# A nanobody against a YdhG-like domain-containing protein

## The starting design and its site

We begin with a nanobody of 121 residues, modelled against a largely helical patch on its target, a YdhG-like domain-containing protein.

Here is the target: MQSTKKTVDEILPDLPRREQVLVKRLRYLVLECLPFATEKLVYGVPFYSQNRLICFIWPPSISWGKKKESALEKGVTLGFCQGNLMANEDGILLAENRKQVYCIYFKTLKEVDDEKIKALLYEADMIDGTFRKKK

And here is the starting nanobody: QVQLVESGGGMVQPGGSLRLSCAASGFTLSKYHMSWVRRAPGKGPEWVSTILFKGGLTSYADSVKGRFTISRDNAKNTLYLQMNSLKPEDTALYYCARYVGRYGVRRLGHWGQGTQVTVSS

Modelled complex:
Amino acid sequence: MQSTKKTVDEILPDLPRREQVLVKRLRYLVLECLPFATEKLVYGVPFYSQNRLICFIWPPSISWGKKKESALEKGVTLGFCQGNLMANEDGILLAENRKQVYCIYFKTLKEVDDEKIKALLYEADMIDGTFRKKK
Amino acid sequence: QVQLVESGGGMVQPGGSLRLSCAASGFTLSKYHMSWVRRAPGKGPEWVSTILFKGGLTSYADSVKGRFTISRDNAKNTLYLQMNSLKPEDTALYYCARYVGRYGVRRLGHWGQGTQVTVSS
């Protein structure tokens, strides 16, 4: 169902239960780590920005353009808009032929390792700070 | 073993300049985001500046912007902090730190012993 809603709180009840619990968990971690970021819906999903776009949470049931069965199988996406600048030592962030945006996927709450996700979010915040004007 | 050794601190009058060095061993400095952090007497750590591992991108705390410049020399495996227009408020023990990325649920993973900067009025 395409939504005309303006906030993340307004779209959450419409998500499938599995996606709703994951989105809520990831959103909690994002807001904790990025307390000054602006939360807005872009393409109907949560995006977070300060100096530039930082990250997004994309439930697979919300599509932009074409629906893909493979997207539903991957689960909820946490995407890092400047992922190519992140260290990615363990390769947990997947580029998948993208030059800038790197993603990680979650099918279950068990897959959400809070400490690892927080570390990624803190790094993304630090990277965003490099785009702030010097003078 | 990962090791960071800071040097170049000292006593200086307000308005003076110092250049801090951080010699890295046990790893390739240019493959990591690197930061300067300072600790004033009786205070917790304060982030000063970060340089990303690529892109030539840097960031600074508002309190030092325009006065401090972070840089690195990859051939010498060394990080620098050029500090100009020093103020008494800049008095602190200065550390360089390697950003550990996903391993570091703490803000910074590895620290040197620090180098003291004292700006006397």

Every structure and every effect on binding here is a computer prediction, not a measurement. Residues are numbered sequentially along each chain, without an antibody numbering scheme.

In CDR1, His33 hydrogen-bonds to the target's Glu123 and Leu85 backbone and touches its Met126, while Tyr32 rests on target Glu89. In CDR2, Phe53 and Lys54 meet the target's stretch from Asn84 to Met86, and Thr50, Leu52, Leu57 and Ser59 line its helix from Met126 to Phe131. CDR3 lays Tyr99 against target Glu123 and Met126. From the framework, Asp62 forms a salt bridge with target Arg132, and Lys65 brings a like charge close to that arginine.

Each variant is made from, and compared with, the best design so far, which we call the parent sequence.

## CDR2 and the surface beneath it

Our first variant is p.Phe53Gly, and it ranks far worse. Phe53 lies against the target's Leu85 and Met86, and with glycine there the nanobody cannot be placed reliably. Glycine removes a hydrophobic side chain and loosens the backbone, and either could contribute. The parent sequence stays.

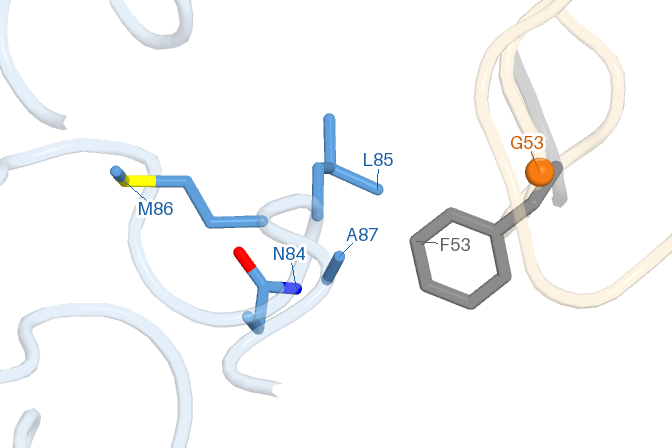
Binder p.Phe53Gly beside target Asn84 to Ala87, with the old side chain in gray, the new residue in orange and target residues in blue. The close-ups each come from a single predicted structure, whose polar contacts are dashed; the text counts only contacts that most of the models share.

With p.Leu57Arg + p.Val105Thr, the ranking is about the same. Arg57 keeps leucine's contacts with target Thr130 and Phe131, probably through its long aliphatic stem, and adds hydrogen bonds to that threonine's side chain and backbone. Binder Leu52 also reaches target Leu85, while position 105, in CDR3, has no stable contact either way. The extra hydrogen bonds bring no net gain, and neither substitution is kept.

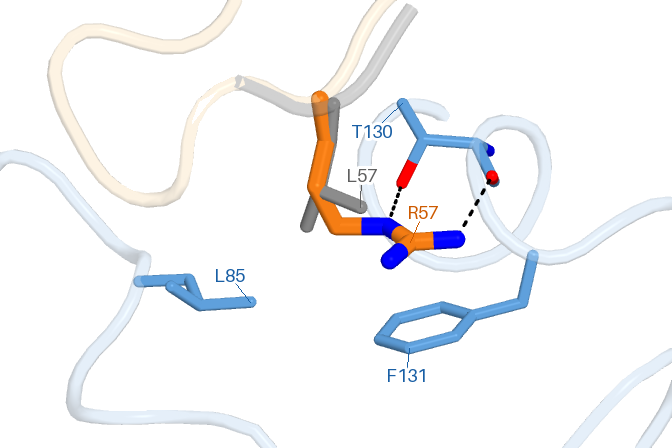
Binder p.Leu57Arg with target Leu85, Thr130 and Phe131.

Next comes p.Leu52Ser, which ranks far worse. Leu52 sits on the target's Met126, Ile127 and Thr130, whereas the serine variant has no dependable binding mode. A small polar side chain presumably cannot cover this largely hydrophobic helix face, so leucine remains.

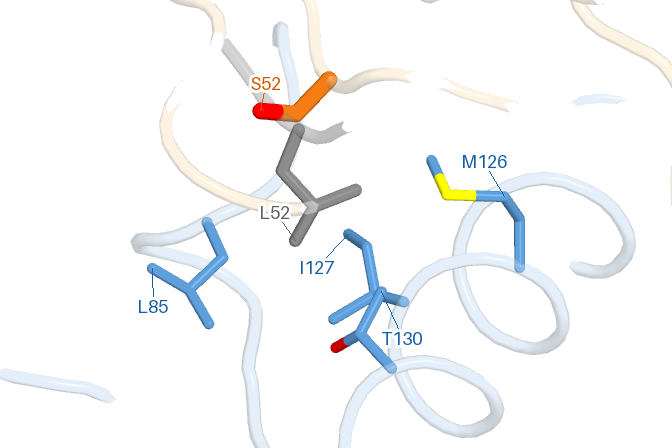
Binder p.Leu52Ser with target Leu85, Met126, Ile127 and Thr130.

Farther along CDR2, p.Thr58Asp ranks worse and is dropped. Threonine and aspartate both only graze the target's Thr130 and Lys134. You might expect an acid near a lysine to help, but no salt bridge appears, and the contacts do not explain the decline.

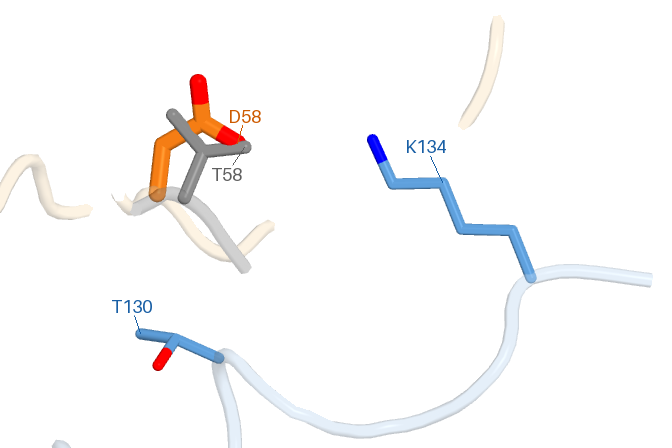
Binder p.Thr58Asp near target Thr130 and Lys134.

Now take p.Phe53Leu + p.Val105Lys: it ranks better and becomes the parent sequence. Where phenylalanine touches target Leu85 and Met86, leucine settles against target Ala87. Lys105 brushes target Tyr122, where valine has no lasting contact. A smaller hydrophobic side chain at 53 may suit this target loop, but the substitutions arrive together and we cannot credit either alone.

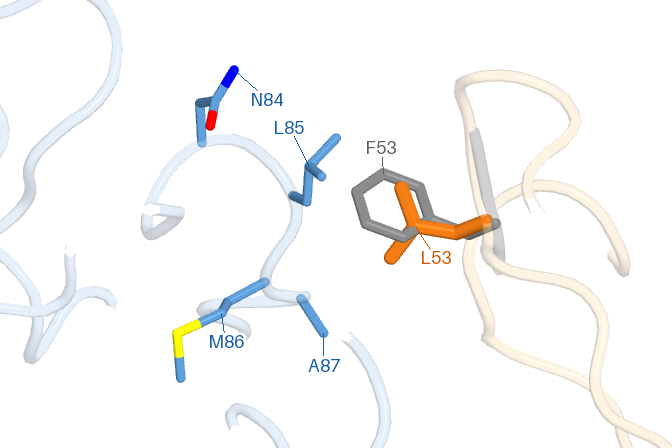
Binder p.Phe53Leu beside target Asn84, Leu85, Met86 and Ala87.

At the same CDR2 position, p.Leu53His ranks worse. Histidine retains the contact with target Ala87 and adds a hydrogen bond to the target's Leu85 backbone. Perhaps that bond does not repay the cost of taking a polar ring out of water. We keep Leu53.

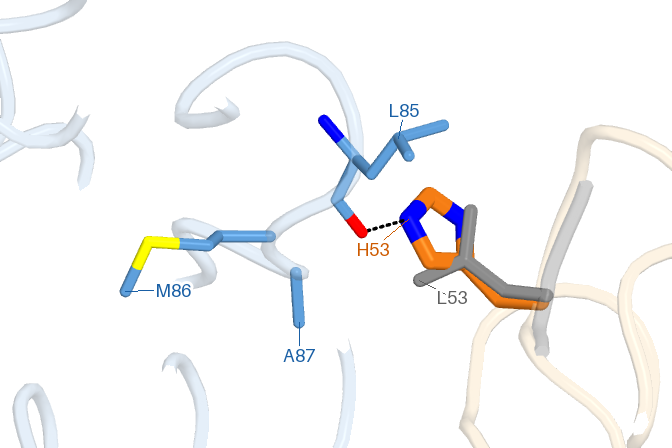
Binder p.Leu53His with target Leu85, Met86 and Ala87.

## Around the target's Glu123 and Met126

The pair p.His33Tyr + p.Arg102Lys ranks far worse. In the parent sequence, His33 hydrogen-bonds to target Glu123 and touches target Met126, while Arg102, in CDR3, leans on target Tyr122. The variant finds no convincing placement and is discarded. Tyrosine may be too long for the histidine's space, although the exchange at 102 could matter too.

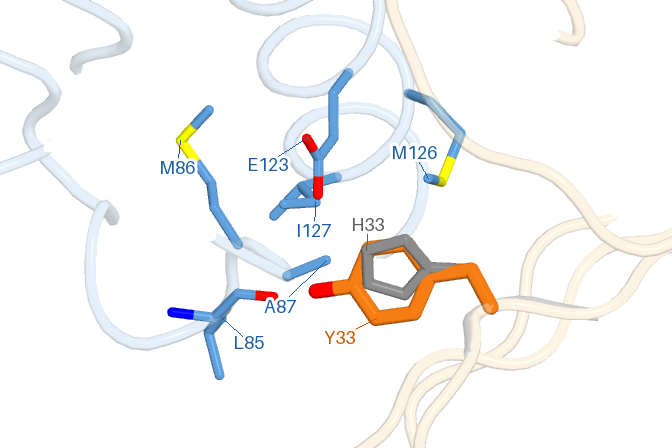
Binder p.His33Tyr, laid onto the earlier design's pose, with target residues including Leu85, Glu123 and Met126.

What about p.Leu52Phe + p.Tyr99Asn? It ranks far worse. Leu52 covers target Met126, Ile127 and Thr130, and Tyr99 covers target Glu123 and Met126. With both replaced, the modelled complex becomes uncertain. A rigid ring may crowd position 52, asparagine may leave a gap at 99, or both, and neither is carried forward.

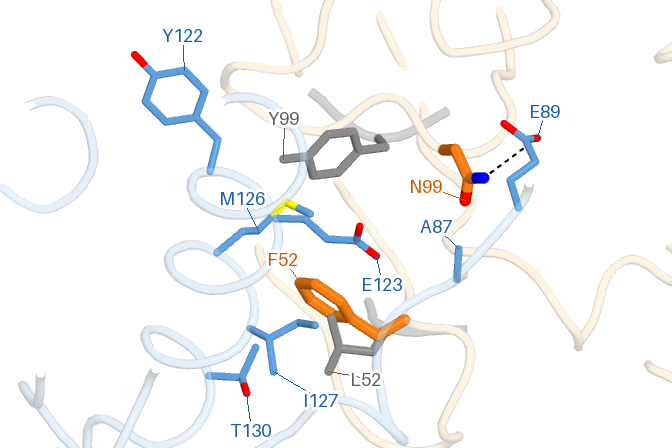
Binder p.Leu52Phe + p.Tyr99Asn with target residues including Glu123, Met126, Ile127 and Thr130.

## The CDR3 and CDR2 flanks

In CDR3, p.Lys105Asn leaves the ranking essentially unchanged, so the parent sequence keeps lysine. The glancing contact with target Tyr122 disappears at no evident cost. This hints that Leu53 matters more in the earlier pair, though it does not isolate that substitution.

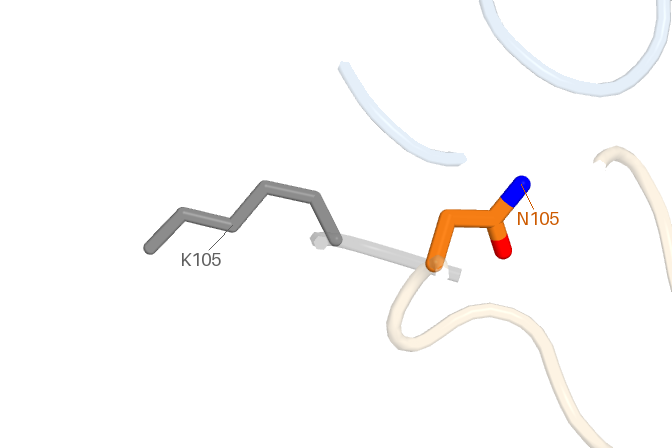
Binder p.Lys105Asn, with the old binder laid onto the new pose and no target residue close enough to draw.

Back in CDR2, p.Lys54Gln + p.Leu57Val ranks far worse and is set aside. Lys54 hydrogen-bonds to the target's Asn84 backbone and lies along its Leu85, and Leu57 covers target Thr130 and Phe131. The variant gives no trustworthy arrangement to inspect. Since arginine is tolerated at 57, valine may simply lack reach, but losing the lysine is an equally possible cause.

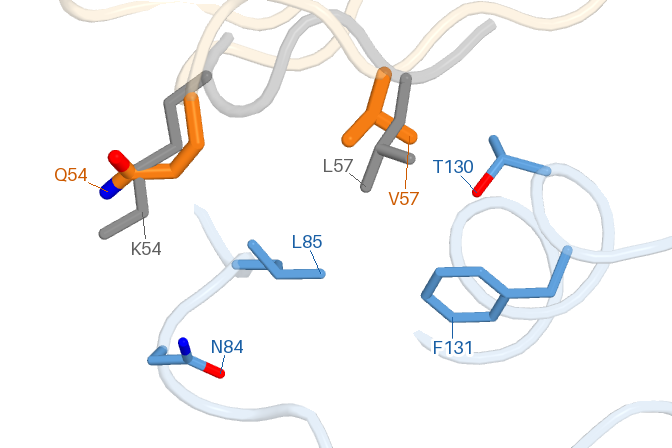
Binder p.Lys54Gln + p.Leu57Val with target Asn84, Leu85, Thr130 and Phe131.

With p.Leu53Tyr, the design ranks far worse. Tyrosine keeps the contact with target Ala87, extends onto target Met86 and hydrogen-bonds to that residue's backbone, so the contacts alone do not explain the fall. As with histidine, a polar ring may be costly to accommodate here even when it finds a partner. Leucine stays.

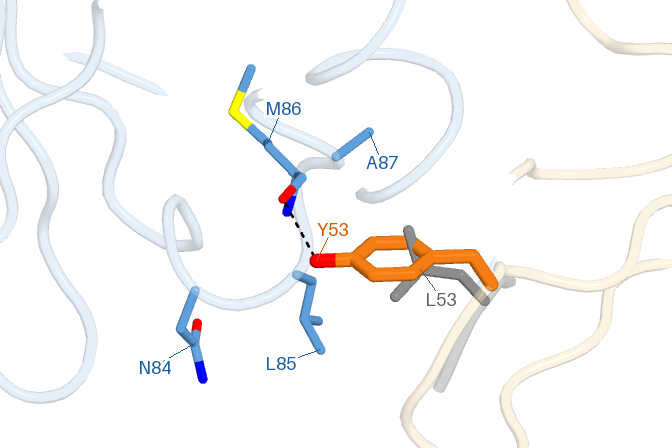
Binder p.Leu53Tyr beside target Asn84 to Ala87.

## CDR3 and CDR1 along the target helix

The variant p.Gly101Ala + p.Arg106His ranks better, and both substitutions enter the parent sequence. Gly101 has no persistent contact, whereas alanine's methyl group meets target Ala119. Position 106 makes no stable contact before or after, and binder Thr50 loses touch with target Met126. Filling a small gap or stiffening the loop is a plausible explanation, but we cannot separate it from an indirect effect of His106.

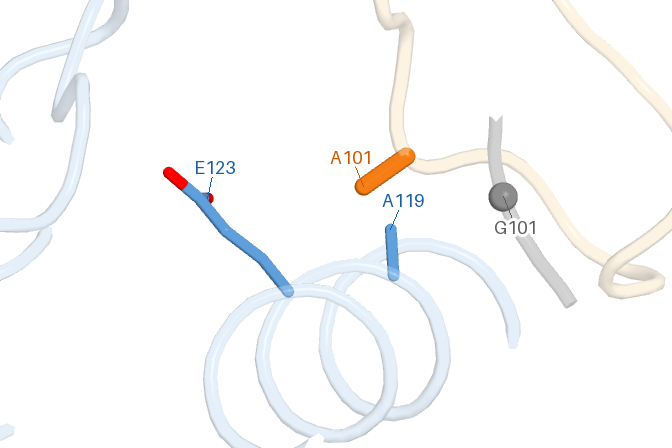
Binder p.Gly101Ala near target Ala119 and Glu123, with the old binder laid onto the new pose.

One residue past that histidine, p.Arg107Gly ranks better and is carried forward. Neither arginine nor glycine holds a contact with the target, and the differences lie elsewhere. Binder Thr50 regains target Met126, Leu52 reaches target Leu85, and Tyr99 hydrogen-bonds to the target's Tyr122 backbone. Meanwhile, binder Tyr32 loses a hydrogen bond to target Glu89, and Lys54 comes away from target Leu85. Glycine's flexible backbone may let CDR3, and with it the whole nanobody, settle differently.

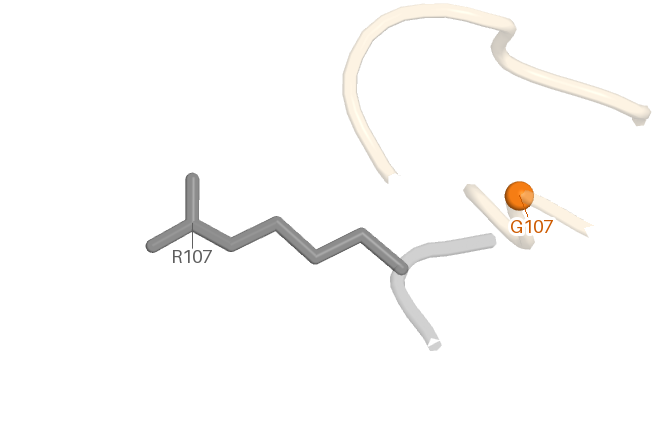
Binder p.Arg107Gly, with the old binder laid onto the new pose and no target residue near enough to show.

Turning to CDR1, p.His33Ile ranks far worse. Histidine nestles against target Glu123 and Met126 and hydrogen-bonds to the glutamate, and with isoleucine no clear docking position emerges. This time position 33 changes alone. Isoleucine has neither the flat ring nor a hydrogen-bonding group, and the earlier tyrosine variant is consistent with size mattering too. His33 stays.

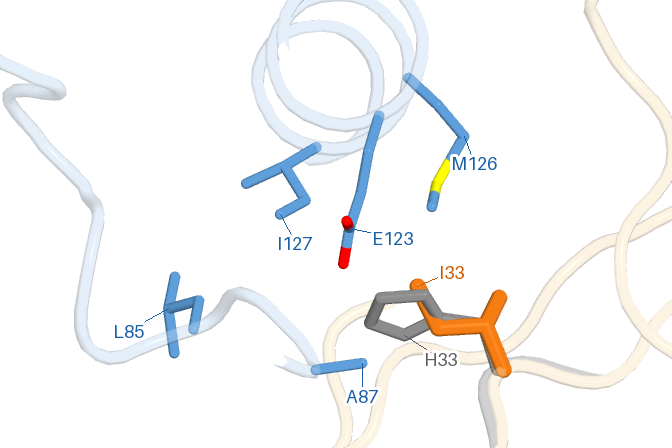
Binder p.His33Ile, laid onto the earlier design's pose, with target residues including Glu123, Met126 and Ile127.

For p.Ala101Leu + p.Arg102Asp, the ranking is far worse. Ala101 now touches target Ala119 and Glu123, while leucine meets only the former. Arg102 skims target Ala119 and Tyr122, and aspartate holds neither. Binder Tyr32 and Lys54 recover their earlier contacts, but Leu52 leaves target Leu85 and Lys105 loses its contact with target Asp125. Leucine may be too bulky, or aspartate may be unwelcome beside an acidic stretch of helix. We keep neither.

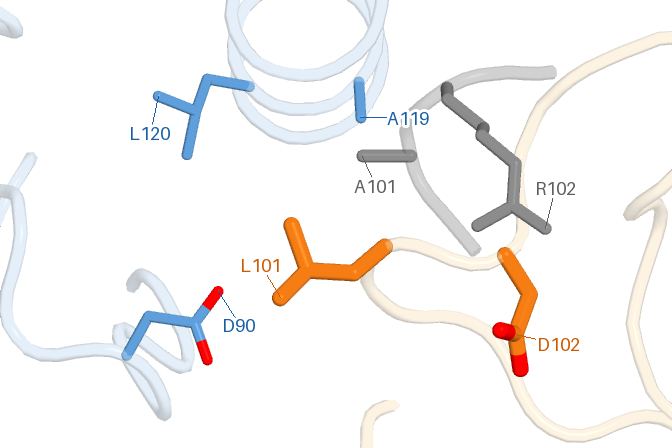
Binder p.Ala101Leu + p.Arg102Asp near target Asp90, Ala119 and Leu120, with the old binder laid onto the new pose.

## Loop positions in CDR2 and CDR3

In CDR2, p.Gly56Asn ranks about level with the parent sequence. Neither residue engages the target consistently. Asparagine can adopt some of the turn conformations that glycine favors, which may explain the tolerance. Glycine is retained.

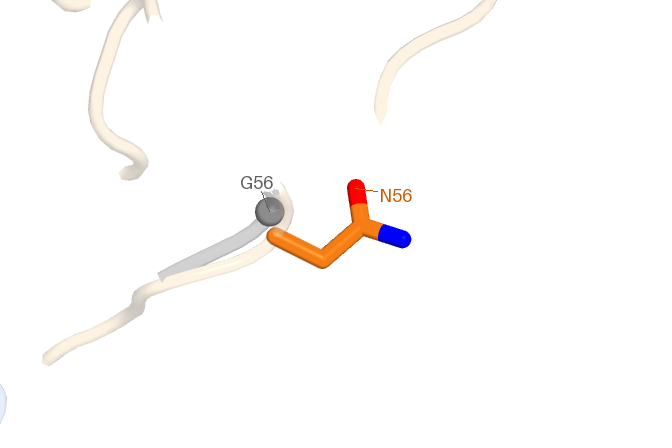
Binder p.Gly56Asn, with no target residue close enough to draw.

Toward the base of CDR3, p.Leu108Phe ranks better and joins the parent sequence. Neither side chain makes a stable target contact, so the interface offers no direct explanation. The aromatic ring might support the loop from within the nanobody, but that is conjecture.

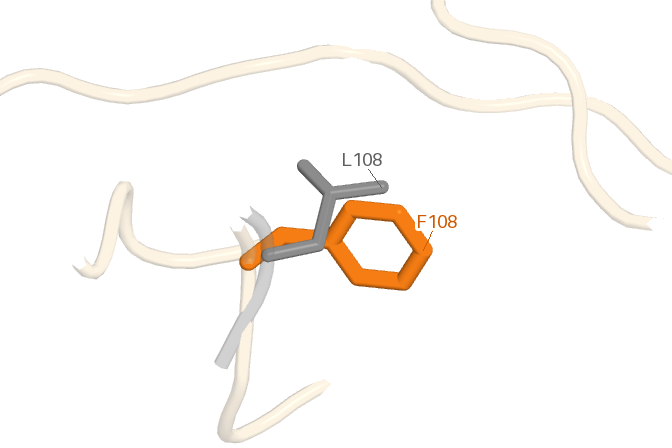
Binder p.Leu108Phe, with no target residue near enough to show.

Then p.Ala101Tyr ranks far worse. Tyrosine keeps alanine's contact with target Ala119 but trades target Glu123 for target Tyr122. Binder Tyr99 loses its hydrogen bond to the target's Tyr122 backbone, and binder Leu52 and Leu57 leave target Leu85 as Lys54 returns to it. As in the Leu101 variant, a larger side chain seems to shift the nanobody enough to disturb CDR2. Alanine stays.

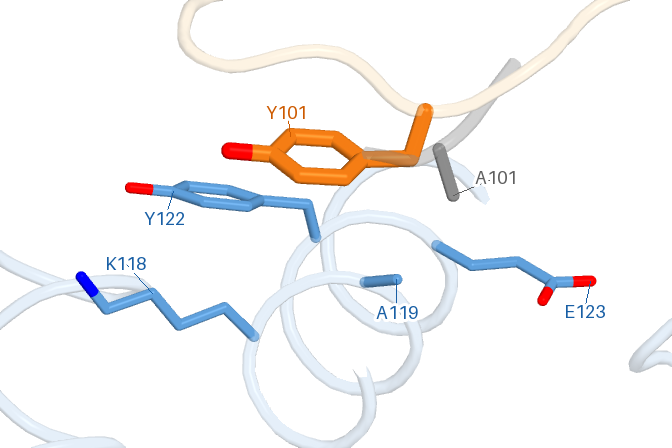
Binder p.Ala101Tyr with target Lys118, Ala119, Tyr122 and Glu123.

## The whole interface

The best design overall carries p.Phe53Leu + p.Gly101Ala + p.Val105Lys + p.Arg106His + p.Arg107Gly + p.Leu108Phe. It ranks far better than the starting design, and its interface is predicted with confidence.

Here is its sequence: QVQLVESGGGMVQPGGSLRLSCAASGFTLSKYHMSWVRRAPGKGPEWVSTILLKGGLTSYADSVKGRFTISRDNAKNTLYLQMNSLKPEDTALYYCARYVARYGKHGFGHWGQGTQVTVSS

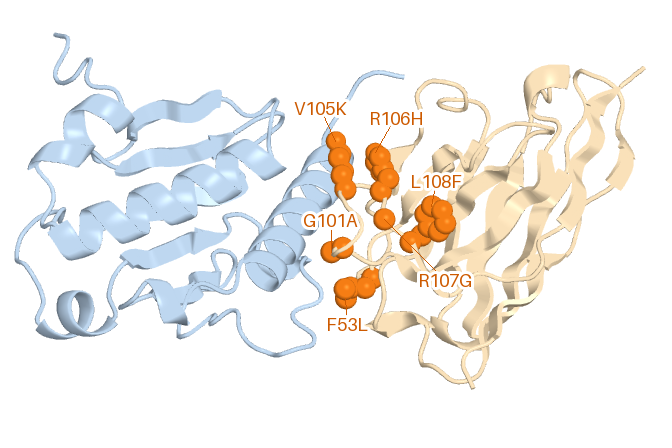
The whole final complex, with the target in pale blue, the binder in pale orange and side chains that differ from the start as orange spheres.

So what does this target want from a binder? The predictions favor a center built around its Glu123 and Met126, with binder His33 hydrogen-bonding to the glutamate, Tyr99 lying across both residues and Thr50 touching the methionine. Beside that, they favor hydrophobic cover from Leu52 and Leu57 over the patch formed by target Leu85, Met126, Ile127, Thr130 and Phe131, although a long arginine is tolerated at 57.

Around the rim, the preferred model has leucine at 53 against target Ala87, lysine at 54 bonded to the target's Asn84 backbone, and a small alanine at 101 against target Ala119 and Glu123. Salt bridges join binder Asp62 to target Arg132 and binder Lys105 to target Asp125, though no variant establishes their worth. Away from the contact surface, glycine at 107 and phenylalanine at 108 are favored, possibly for the shape they give CDR3.

The predictions argue against replacing binder His33, putting serine at 52 or aspartate at 58, placing glycine or a polar ring at 53, and adding bulk at 101. They also discourage the paired substitutions at 52 and 99 and at 54 and 57. On this surface, they appear to favor side chains of fitting size and polarity over ones that merely add a hydrogen bond.